The target was pathogenesis-related protein 1 from Asparagus officinalis.

Target sequence: MSSGSWSHEVAVNVAAGRMFKAAMLDWHNLGPKIVPDFIAGGSVVSGDGSVGTIREIKINNPAIPFSYVKERLDFVDHDKFEVKQTLVEGGGLGKMFECATTHFKFEPSSNGGCLVKVTASYKILPGVADESAKAKEGITNHMKATEAYLLANPTAYV

Starting minibinder sequence: ERPPLTDEQAKALVLRQVRRAVAAARSTEDPAAAIAQKTSAIYMMRQLLLANPQLREAMMRIIKKETPDLPALQREVLRVVYGPEAVQ

In silico complex, binder last:
Amino acid sequence: MSSGSWSHEVAVNVAAGRMFKAAMLDWHNLGPKIVPDFIAGGSVVSGDGSVGTIREIKINNPAIPFSYVKERLDFVDHDKFEVKQTLVEGGGLGKMFECATTHFKFEPSSNGGCLVKVTASYKILPGVADESAKAKEGITNHMKATEAYLLANPTAYV
Amino acid sequence: ERPPLTDEQAKALVLRQVRRAVAAARSTEDPAAAIAQKTSAIYMMRQLLLANPQLREAMMRIIKKETPDLPALQREVLRVVYGPEAVQ
């Protein structure tokens, strides 16, 4: 059993508030719509979008070793564009991770875009290989696909 | 929960993703969703290369074979998946 963490950053050319709403708050609806070959589906399992809400994301990407995640929303700051989520089912829980938490922050950039900062903290089960590079690439795909959508649809999530 | 891909499965997935990128680049319905789908397909190809570095040349051949009439798309895919040096 080993504890680990990593951080990852993705620079995007879309305002932090728009990215936060689209890529985090509404991703369970937006993802299946715009990238169905990556995100097979999404739903609110329980809750109303506030702290304690559990969402499911179903994953089509076979380069990712699991087919779904359920995450509980532990913290949301709508003014600082910040969320923390904890894995409660799927996503390698019980097979790769004993526990895993992610923290996303969308920091406005001086050029009108934002820097997406991600920190993951976890405990890896014995004998499990480090998959952090794959996770970072999945996050980059997520943020770049959302960026492309929002640039092409400038009134969305304003 | 998913087993590792064989070389043939990884190549088939690259073929699927380049074909999805081509279809998205040609789509005239819902341009914003089409651009997002193209972008995700390109980054999925990059994820497949990261997981399968032994397939570097085979994947490049598949990408070039499937994009003969879309040189802008081919350049974009090669730049993102292989880096700017791959686009000469």
């Amino acid at each position: 059993m080993s504890s680990g963490s990593w951080s990852h950053e993705v620079a995007v050319n879309v305002a932090a508030g728009r990215m936060f709403k689209a890529a985090m708050l509404d991703w369970h609806n937006l993802g299946p719509k715009i990238v169905p070959d990556f995100i097979a589906g999404g739903s609110v399992v329980s809750g109303d979008g506030s702290v304690g809400t559990i969402r499911e994301i179903k994953i089509n990407n076979p380069a990712i070793p699991f087919s779904y995640v359920k995450e509980r929303l532990d913290f949301v700051d709508h003014d600082k564009f910040e969320v923390k989520q904890t894995l409660v089912e799927g996503g390698g829980l019980g097979k790769m991770f004993e526990c895993a938490t992610t923290h996303f922050k969308f920091e406005p950039s001086s050029n009108g875009g934002c820097l997406v900062k991600v920190t993951a903290s976890y405990k890896i089960l014995p004998g499990v290989a480090d998959e952090s590079a794959k996770a970072k690439e999945g996050i980059t795909n997520h943020m770049k696909a959302t960026e492309a959508y929002l640039l092409a649809n400038p009134t969305a999530y304003v | 929960e998913r087993p590792p891909l064989t070389d043939e499965q990884a190549k088939a997935l690259v073929l699927r993703q380049v074909r999805r990128a081509v279809a998205a680049a040609r789509s005239t319905e819902d341009p914003a969703a089409a651009i997002a789908q193209k972008t995700s397909a390109i980054y999925m190809m990059r994820q497949l290369l990261l997981a399968n570095p032994q397939l570097r040349e085979a994947m490049m051949r598949i990408i070039k074979k499937e994009t003969p009439d879309l040189p802008a798309l081919q350049r974009e895919v090669l730049r993102v998946v292989y880096g700017p040096e791959a686009v000469q």

Every structure and binding outcome described here was computed, and none was measured.

Binding was examined for Met44→Val, in the binder's second helix, and the prediction was a large loss relative to the starting design, which served as the initial reference. Methionine had reached target Asn61, whereas valine met Phe38 instead. The shorter, β-branched side chain probably filled this site less well.

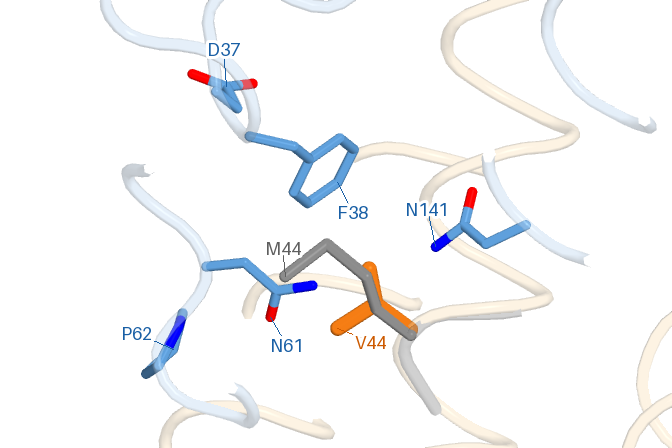
Met44→Val beside target Asp37, Phe38 and Asn61, with the old side chain in gray, the new one in orange and target residues in blue. In every panel, a dashed line is a polar contact in that particular model; the description keeps to bonds found in a majority of the models.

Thr39→Ile, in the same helix, probably weakened predicted binding. Threonine lay against target Lys144, Ala145 and Ala148, and isoleucine lost the contact with Ala145. If the loss was real, it suggested little room for extra bulk against this target helix.

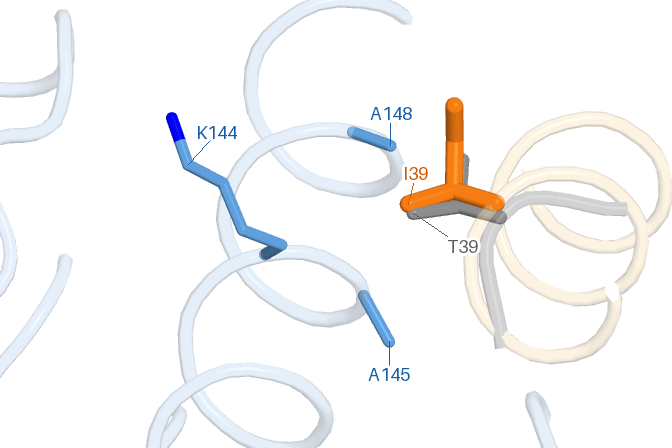
Thr39→Ile with target Lys144, Ala145 and Ala148.

When Gln47→Met/Pro68→Arg was introduced, the complex was predicted to be tighter, and this mutant became the reference. In the second helix, Met47 gave up glutamine's hydrogen bond to target Asn141, stayed against Glu137 and reached the nonpolar Ile64, while binder Met44 gained contact with target Phe38. Binder loop position 68 had no lasting contact with the target in either form. Better hydrophobic packing was thus a plausible cause, although neither replacement was tested alone.

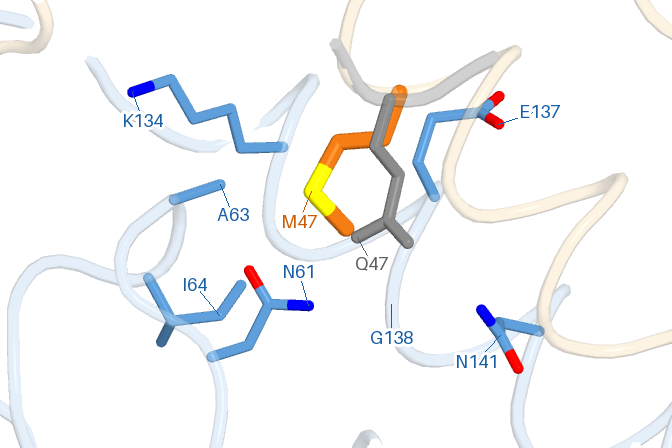
Gln47→Met with target Ile64, Glu137 and Asn141.

For Ala32→Tyr, early in the second helix, the computed result was a large loss of binding relative to the reference. Alanine had rested against target Tyr149 and Ala152. Tyrosine hydrogen-bonded to Tyr149 and touched Asn153 but left Ala152, suggesting that the new bond could not substitute for the close fit of a methyl group.

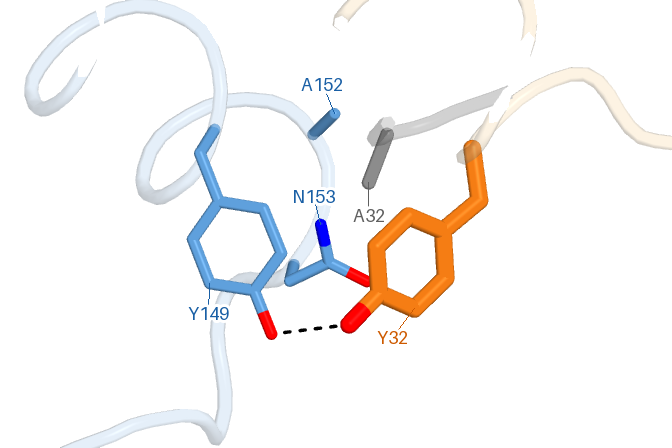
Ala32→Tyr with target Tyr149, Ala152 and Asn153.

Thr6→Ser/Tyr43→Arg greatly weakened predicted binding. In the second helix, Tyr43 had covered target Thr140, Asn141 and Lys144. Arginine retained only Asn141 of these, while adding Phe38 and a salt bridge to Glu137. Binder loop position 6 made no persistent target contact before or after, so removal of the aromatic ring was the likelier cause, though it was not isolated.

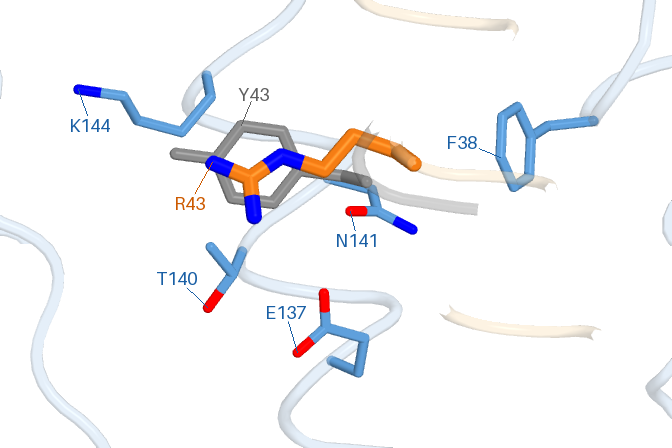
Tyr43→Arg with target Phe38, Glu137, Thr140, Asn141 and Lys144.

With Ile35→Glu in the second helix, the modelled complex was weaker. Glutamate preserved isoleucine's contact with target Ala148 and also reached Ala152. Alanine side chains offer a carboxylate no polar partner, so the cost of partly burying a charge may have outweighed the added contact.

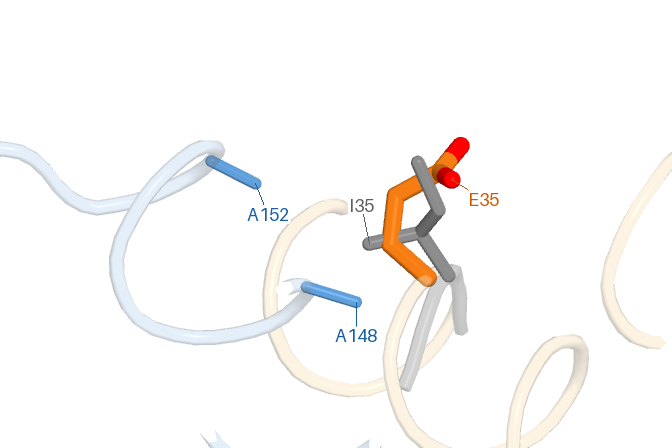
Ile35→Glu with target Ala148 and Ala152.

The Ala32→Ser mutant was assessed next, and its predicted binding fell far below that of the reference. Serine remained against target Tyr149 and Ala152 and added a hydrogen bond to Asn153, while the binder's N-terminal loop lost some contacts. Because serine is small, bulk alone seemed insufficient to explain the sensitivity of this position, which apparently also favored a nonpolar group.

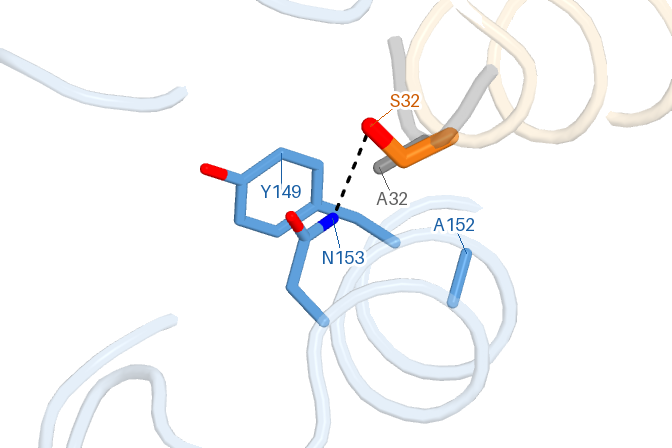
Ala32→Ser with target Tyr149, Ala152 and Asn153.

Thr39→Phe/Arg46→Leu, both in the second helix, sharply reduced expected binding. In the reference, Thr39 touched target Lys144 and Ala145, and Arg46 formed a salt bridge with target Glu137. The mutant could not be placed reliably on the target, leaving its contacts unknown. Crowding by phenylalanine and removal of the positive charge could each have contributed.

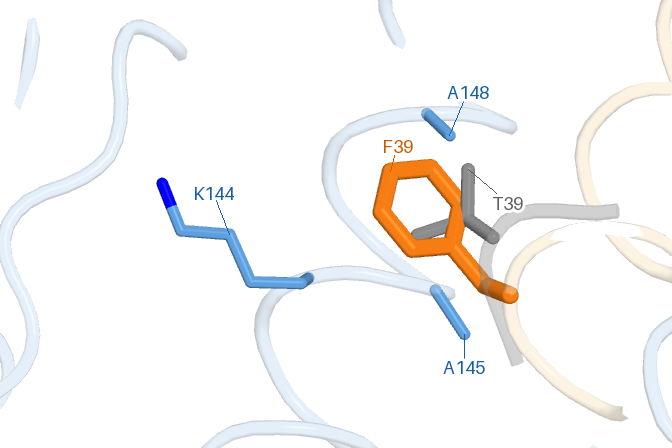
Thr39→Phe with target Lys144, Ala145 and Ala148.

When Ile35→Asp/Gln37→Asp was introduced into the second helix, the predicted complex was much weaker. Ile35 had contacted target Ala148, and Gln37 target Pro36, but neither aspartate engaged the target consistently. Short, charged side chains probably suited these nonpolar partners poorly, consistent with the earlier glutamate at position 35, although the two effects could not be separated.

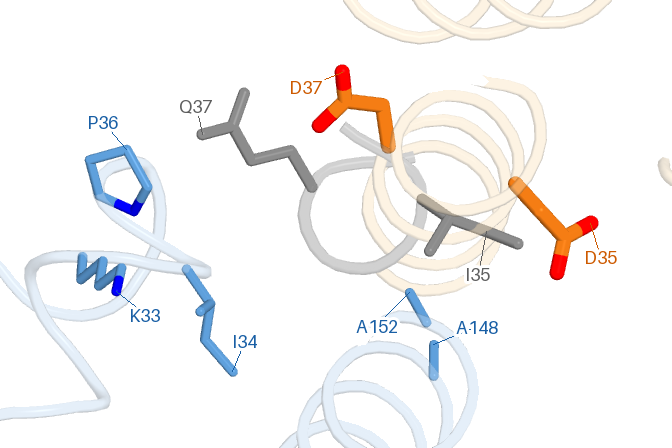
Ile35→Asp/Gln37→Asp with target Lys33, Ile34, Pro36, Ala148 and Ala152.

Examination of Gln17→Leu, in the first helix, gave a slight predicted gain in binding, and the replacement was carried forward. Glutamine's hydrogen bond to target Asp37 gave way to van der Waals contact with the same residue. Elsewhere, binder Gln37 gained a hydrogen bond to the backbone of target Lys33 and contact with Ile34, while binder Ile35 and Met47 each lost contact with a partner. These mixed changes did not clearly explain the gain.

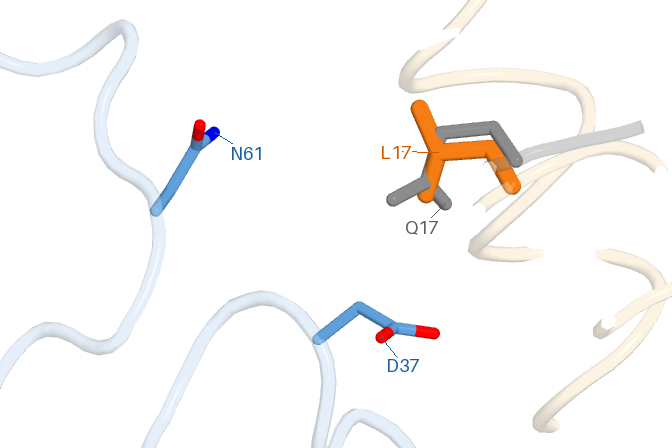
Gln17→Leu with target Asp37 and Asn61.

Leu50→Ser, late in the second helix, slightly weakened modelled binding. Leucine had leaned on target Ala133, whereas serine found no regular partner. The modest penalty was consistent with losing a peripheral hydrophobic contact.

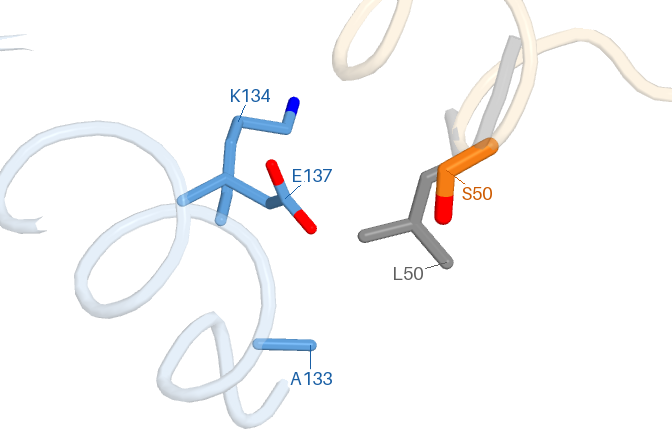
Leu50→Ser with target Ala133, Lys134 and Glu137.

With Leu13→Ile/Ala32→Gln, the complex was predicted to be far weaker. In the first helix, isoleucine preserved leucine's contact with target Pro62. Gln32 hydrogen-bonded to target Asn153 and the backbone of Ala152 but lost Tyr149. The outcome matched those of the other polar replacements of Ala32, although a contribution from Ile13 could not be excluded.

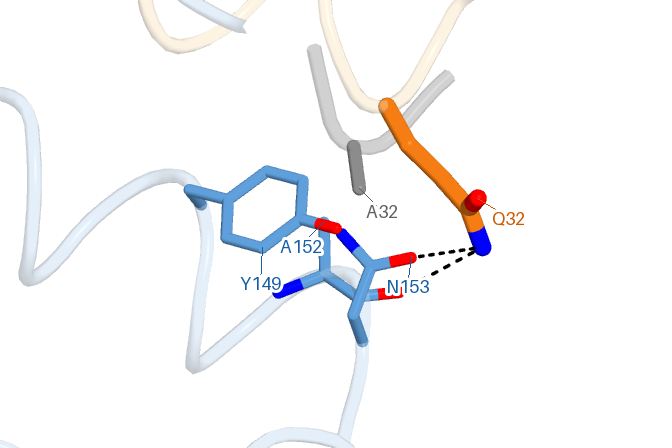
Ala32→Gln with target Tyr149, Ala152 and Asn153.

For Glu1→Met, at the binder's N-terminus, computed binding showed a slight gain, and the mutant became the reference. Glu1 had touched target Phe66 and hydrogen-bonded to the backbone at Pro65 and Ser67. Methionine instead settled against target Pro65, Lys95 and Met96, whose nonpolar portions plausibly suited its flexible hydrophobic chain.

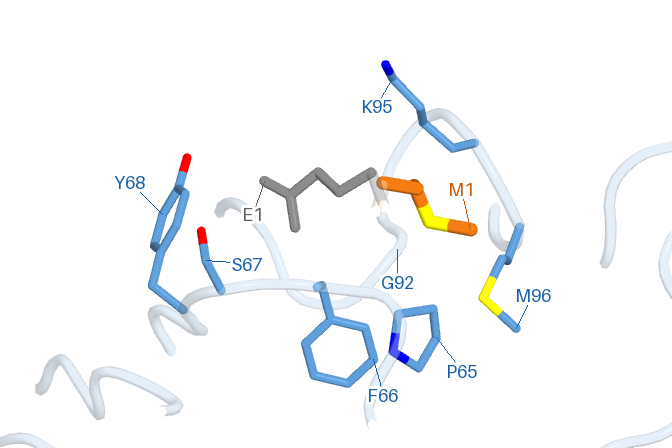
Glu1→Met with target Pro65, Phe66, Ser67, Lys95 and Met96.

Arg2→Ile, in the same binder loop, weakened predicted binding. Arginine had hydrogen-bonded to the target backbone at Asn61, Ile64 and Phe66, with a further main-chain bond to Pro65. Isoleucine retained only a nonpolar contact with Pro65. Its side chain cannot donate hydrogen bonds to backbone carbonyls, which probably accounted for the loss.

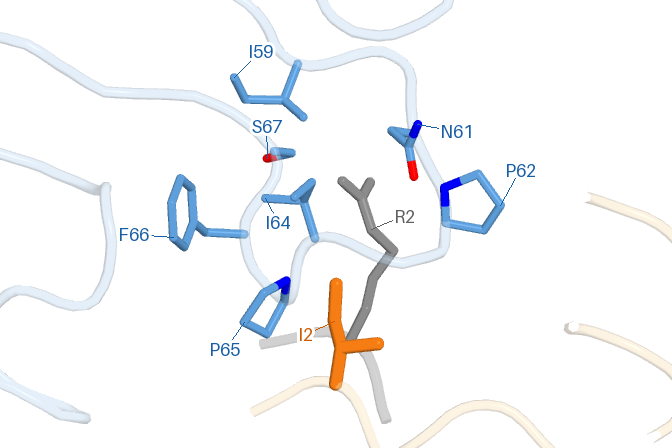
Arg2→Ile with target Asn61, Ile64, Pro65, Phe66 and Ser67.

When Ala33→Val/Ala51→Ser was introduced into the second helix, the modelled complex was tighter, and both replacements entered the reference. Valine kept alanine's contact with target Lys33 and extended to Tyr149, although binder Asp30 lost its salt bridge to that lysine. Ser51 only grazed target Lys134, where alanine had made no lasting contact. The added nonpolar surface of valine offered the readier explanation, but its contribution was not isolated.

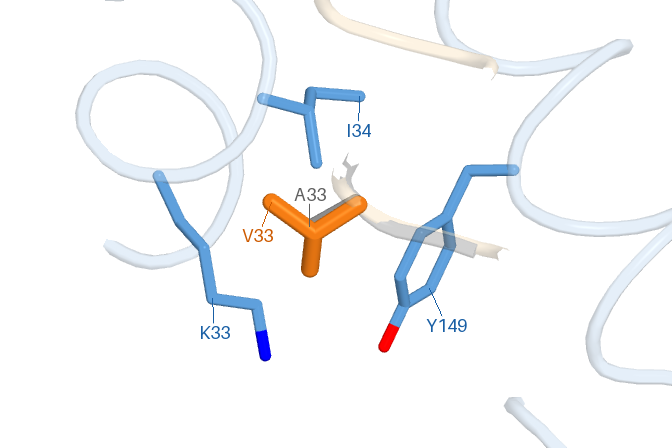
Ala33→Val with target Lys33, Ile34 and Tyr149.

Binding was then examined for Val33→Leu, and the prediction was approximate parity with the reference, so valine was retained. Leucine stayed against target Lys33 and exchanged Tyr149 for Ile34. One hydrophobic contact appeared to compensate for the other.

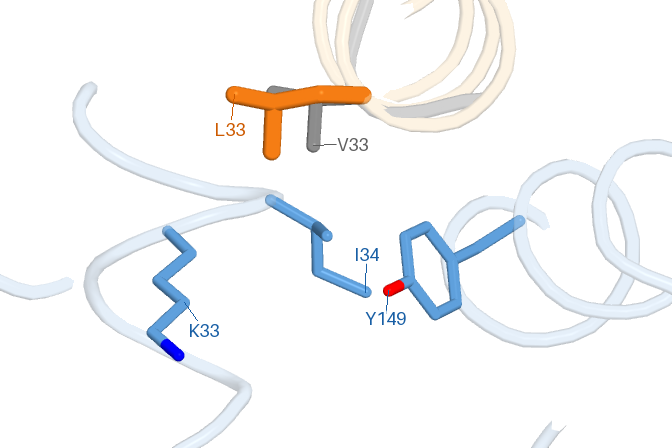
Val33→Leu with target Lys33, Ile34 and Tyr149.

Met44→Tyr had essentially no effect on predicted binding and was not adopted. Both side chains contacted target Asp37, Phe38 and Asn61, and tyrosine's additional hydrogen bond to Asn61 brought no evident benefit. Together with the earlier valine mutant, this suggested that reach mattered more here than hydrogen bonding.

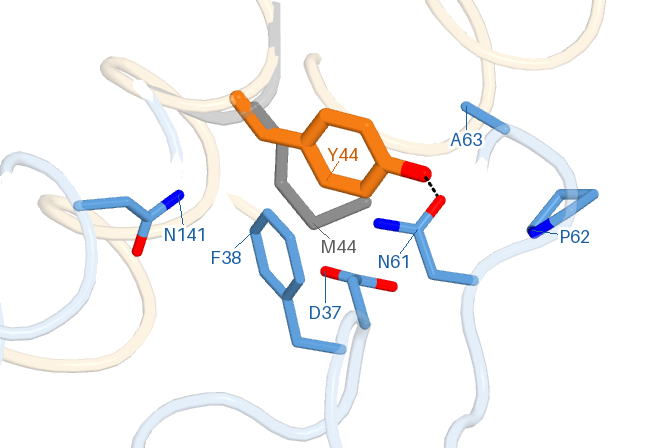
Met44→Tyr with target Asp37, Phe38 and Asn61.

The best design overall carried Glu1→Met/Gln17→Leu/Ala33→Val/Gln47→Met/Ala51→Ser/Pro68→Arg. It was predicted to bind far better than the starting design, and its interface was modelled with confidence.

Final sequence: MRPPLTDEQAKALVLRLVRRAVAAARSTEDPAVAIAQKTSAIYMMRMLLLSNPQLREAMMRIIKKETRDLPALQREVLRVVYGPEAVQ

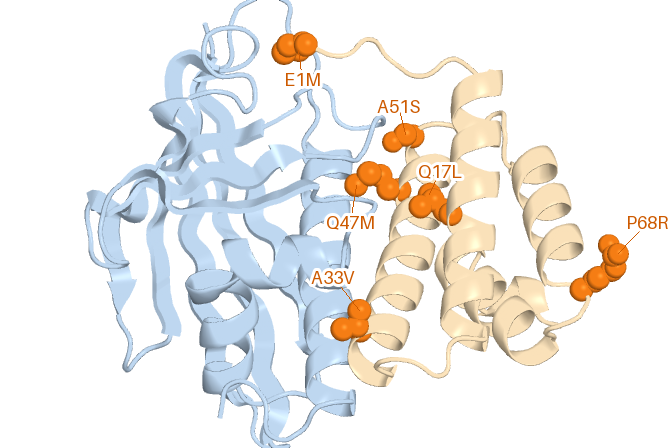
The whole final complex, with the target in pale blue, the binder in pale orange and side chains that differ from the start as orange spheres.

Taken together, the predictions favored a binder whose second helix fitted closely against the target's helical surface from Glu137 to Ala152. Alanine was strongly preferred at binder position 32, facing target Tyr149 and Ala152, and every polar alternative tried fared much worse despite new hydrogen bonds. The favored helix also had nonpolar isoleucine at 35, valine or leucine at 33 and, less certainly, compact threonine at 39. Evidence from double mutants supported keeping glutamine at 37, an aromatic ring at 43 and arginine at 46 opposite target Glu137. Nearby, the predictions favored a long side chain, methionine or tyrosine, at binder position 44, probably methionine at 47 toward target Phe38 and Ile64, and, mildly, leucine at 50.

Against the target's loops, the predictions favored arginine at binder position 2 for hydrogen bonds to the backbone, with slight benefits from hydrophobic residues at 1 and 17. Binder Arg16 and Arg20 formed salt bridges with target Asp37, and binder Ser40 hydrogen-bonded to target Asn141, but these positions were never varied. The changes to avoid, by these predictions, were polar groups at 32, acidic residues at 35, a short branched side chain at 44, loss of the hydrogen-bond donors at 2 and, probably, added bulk at 39.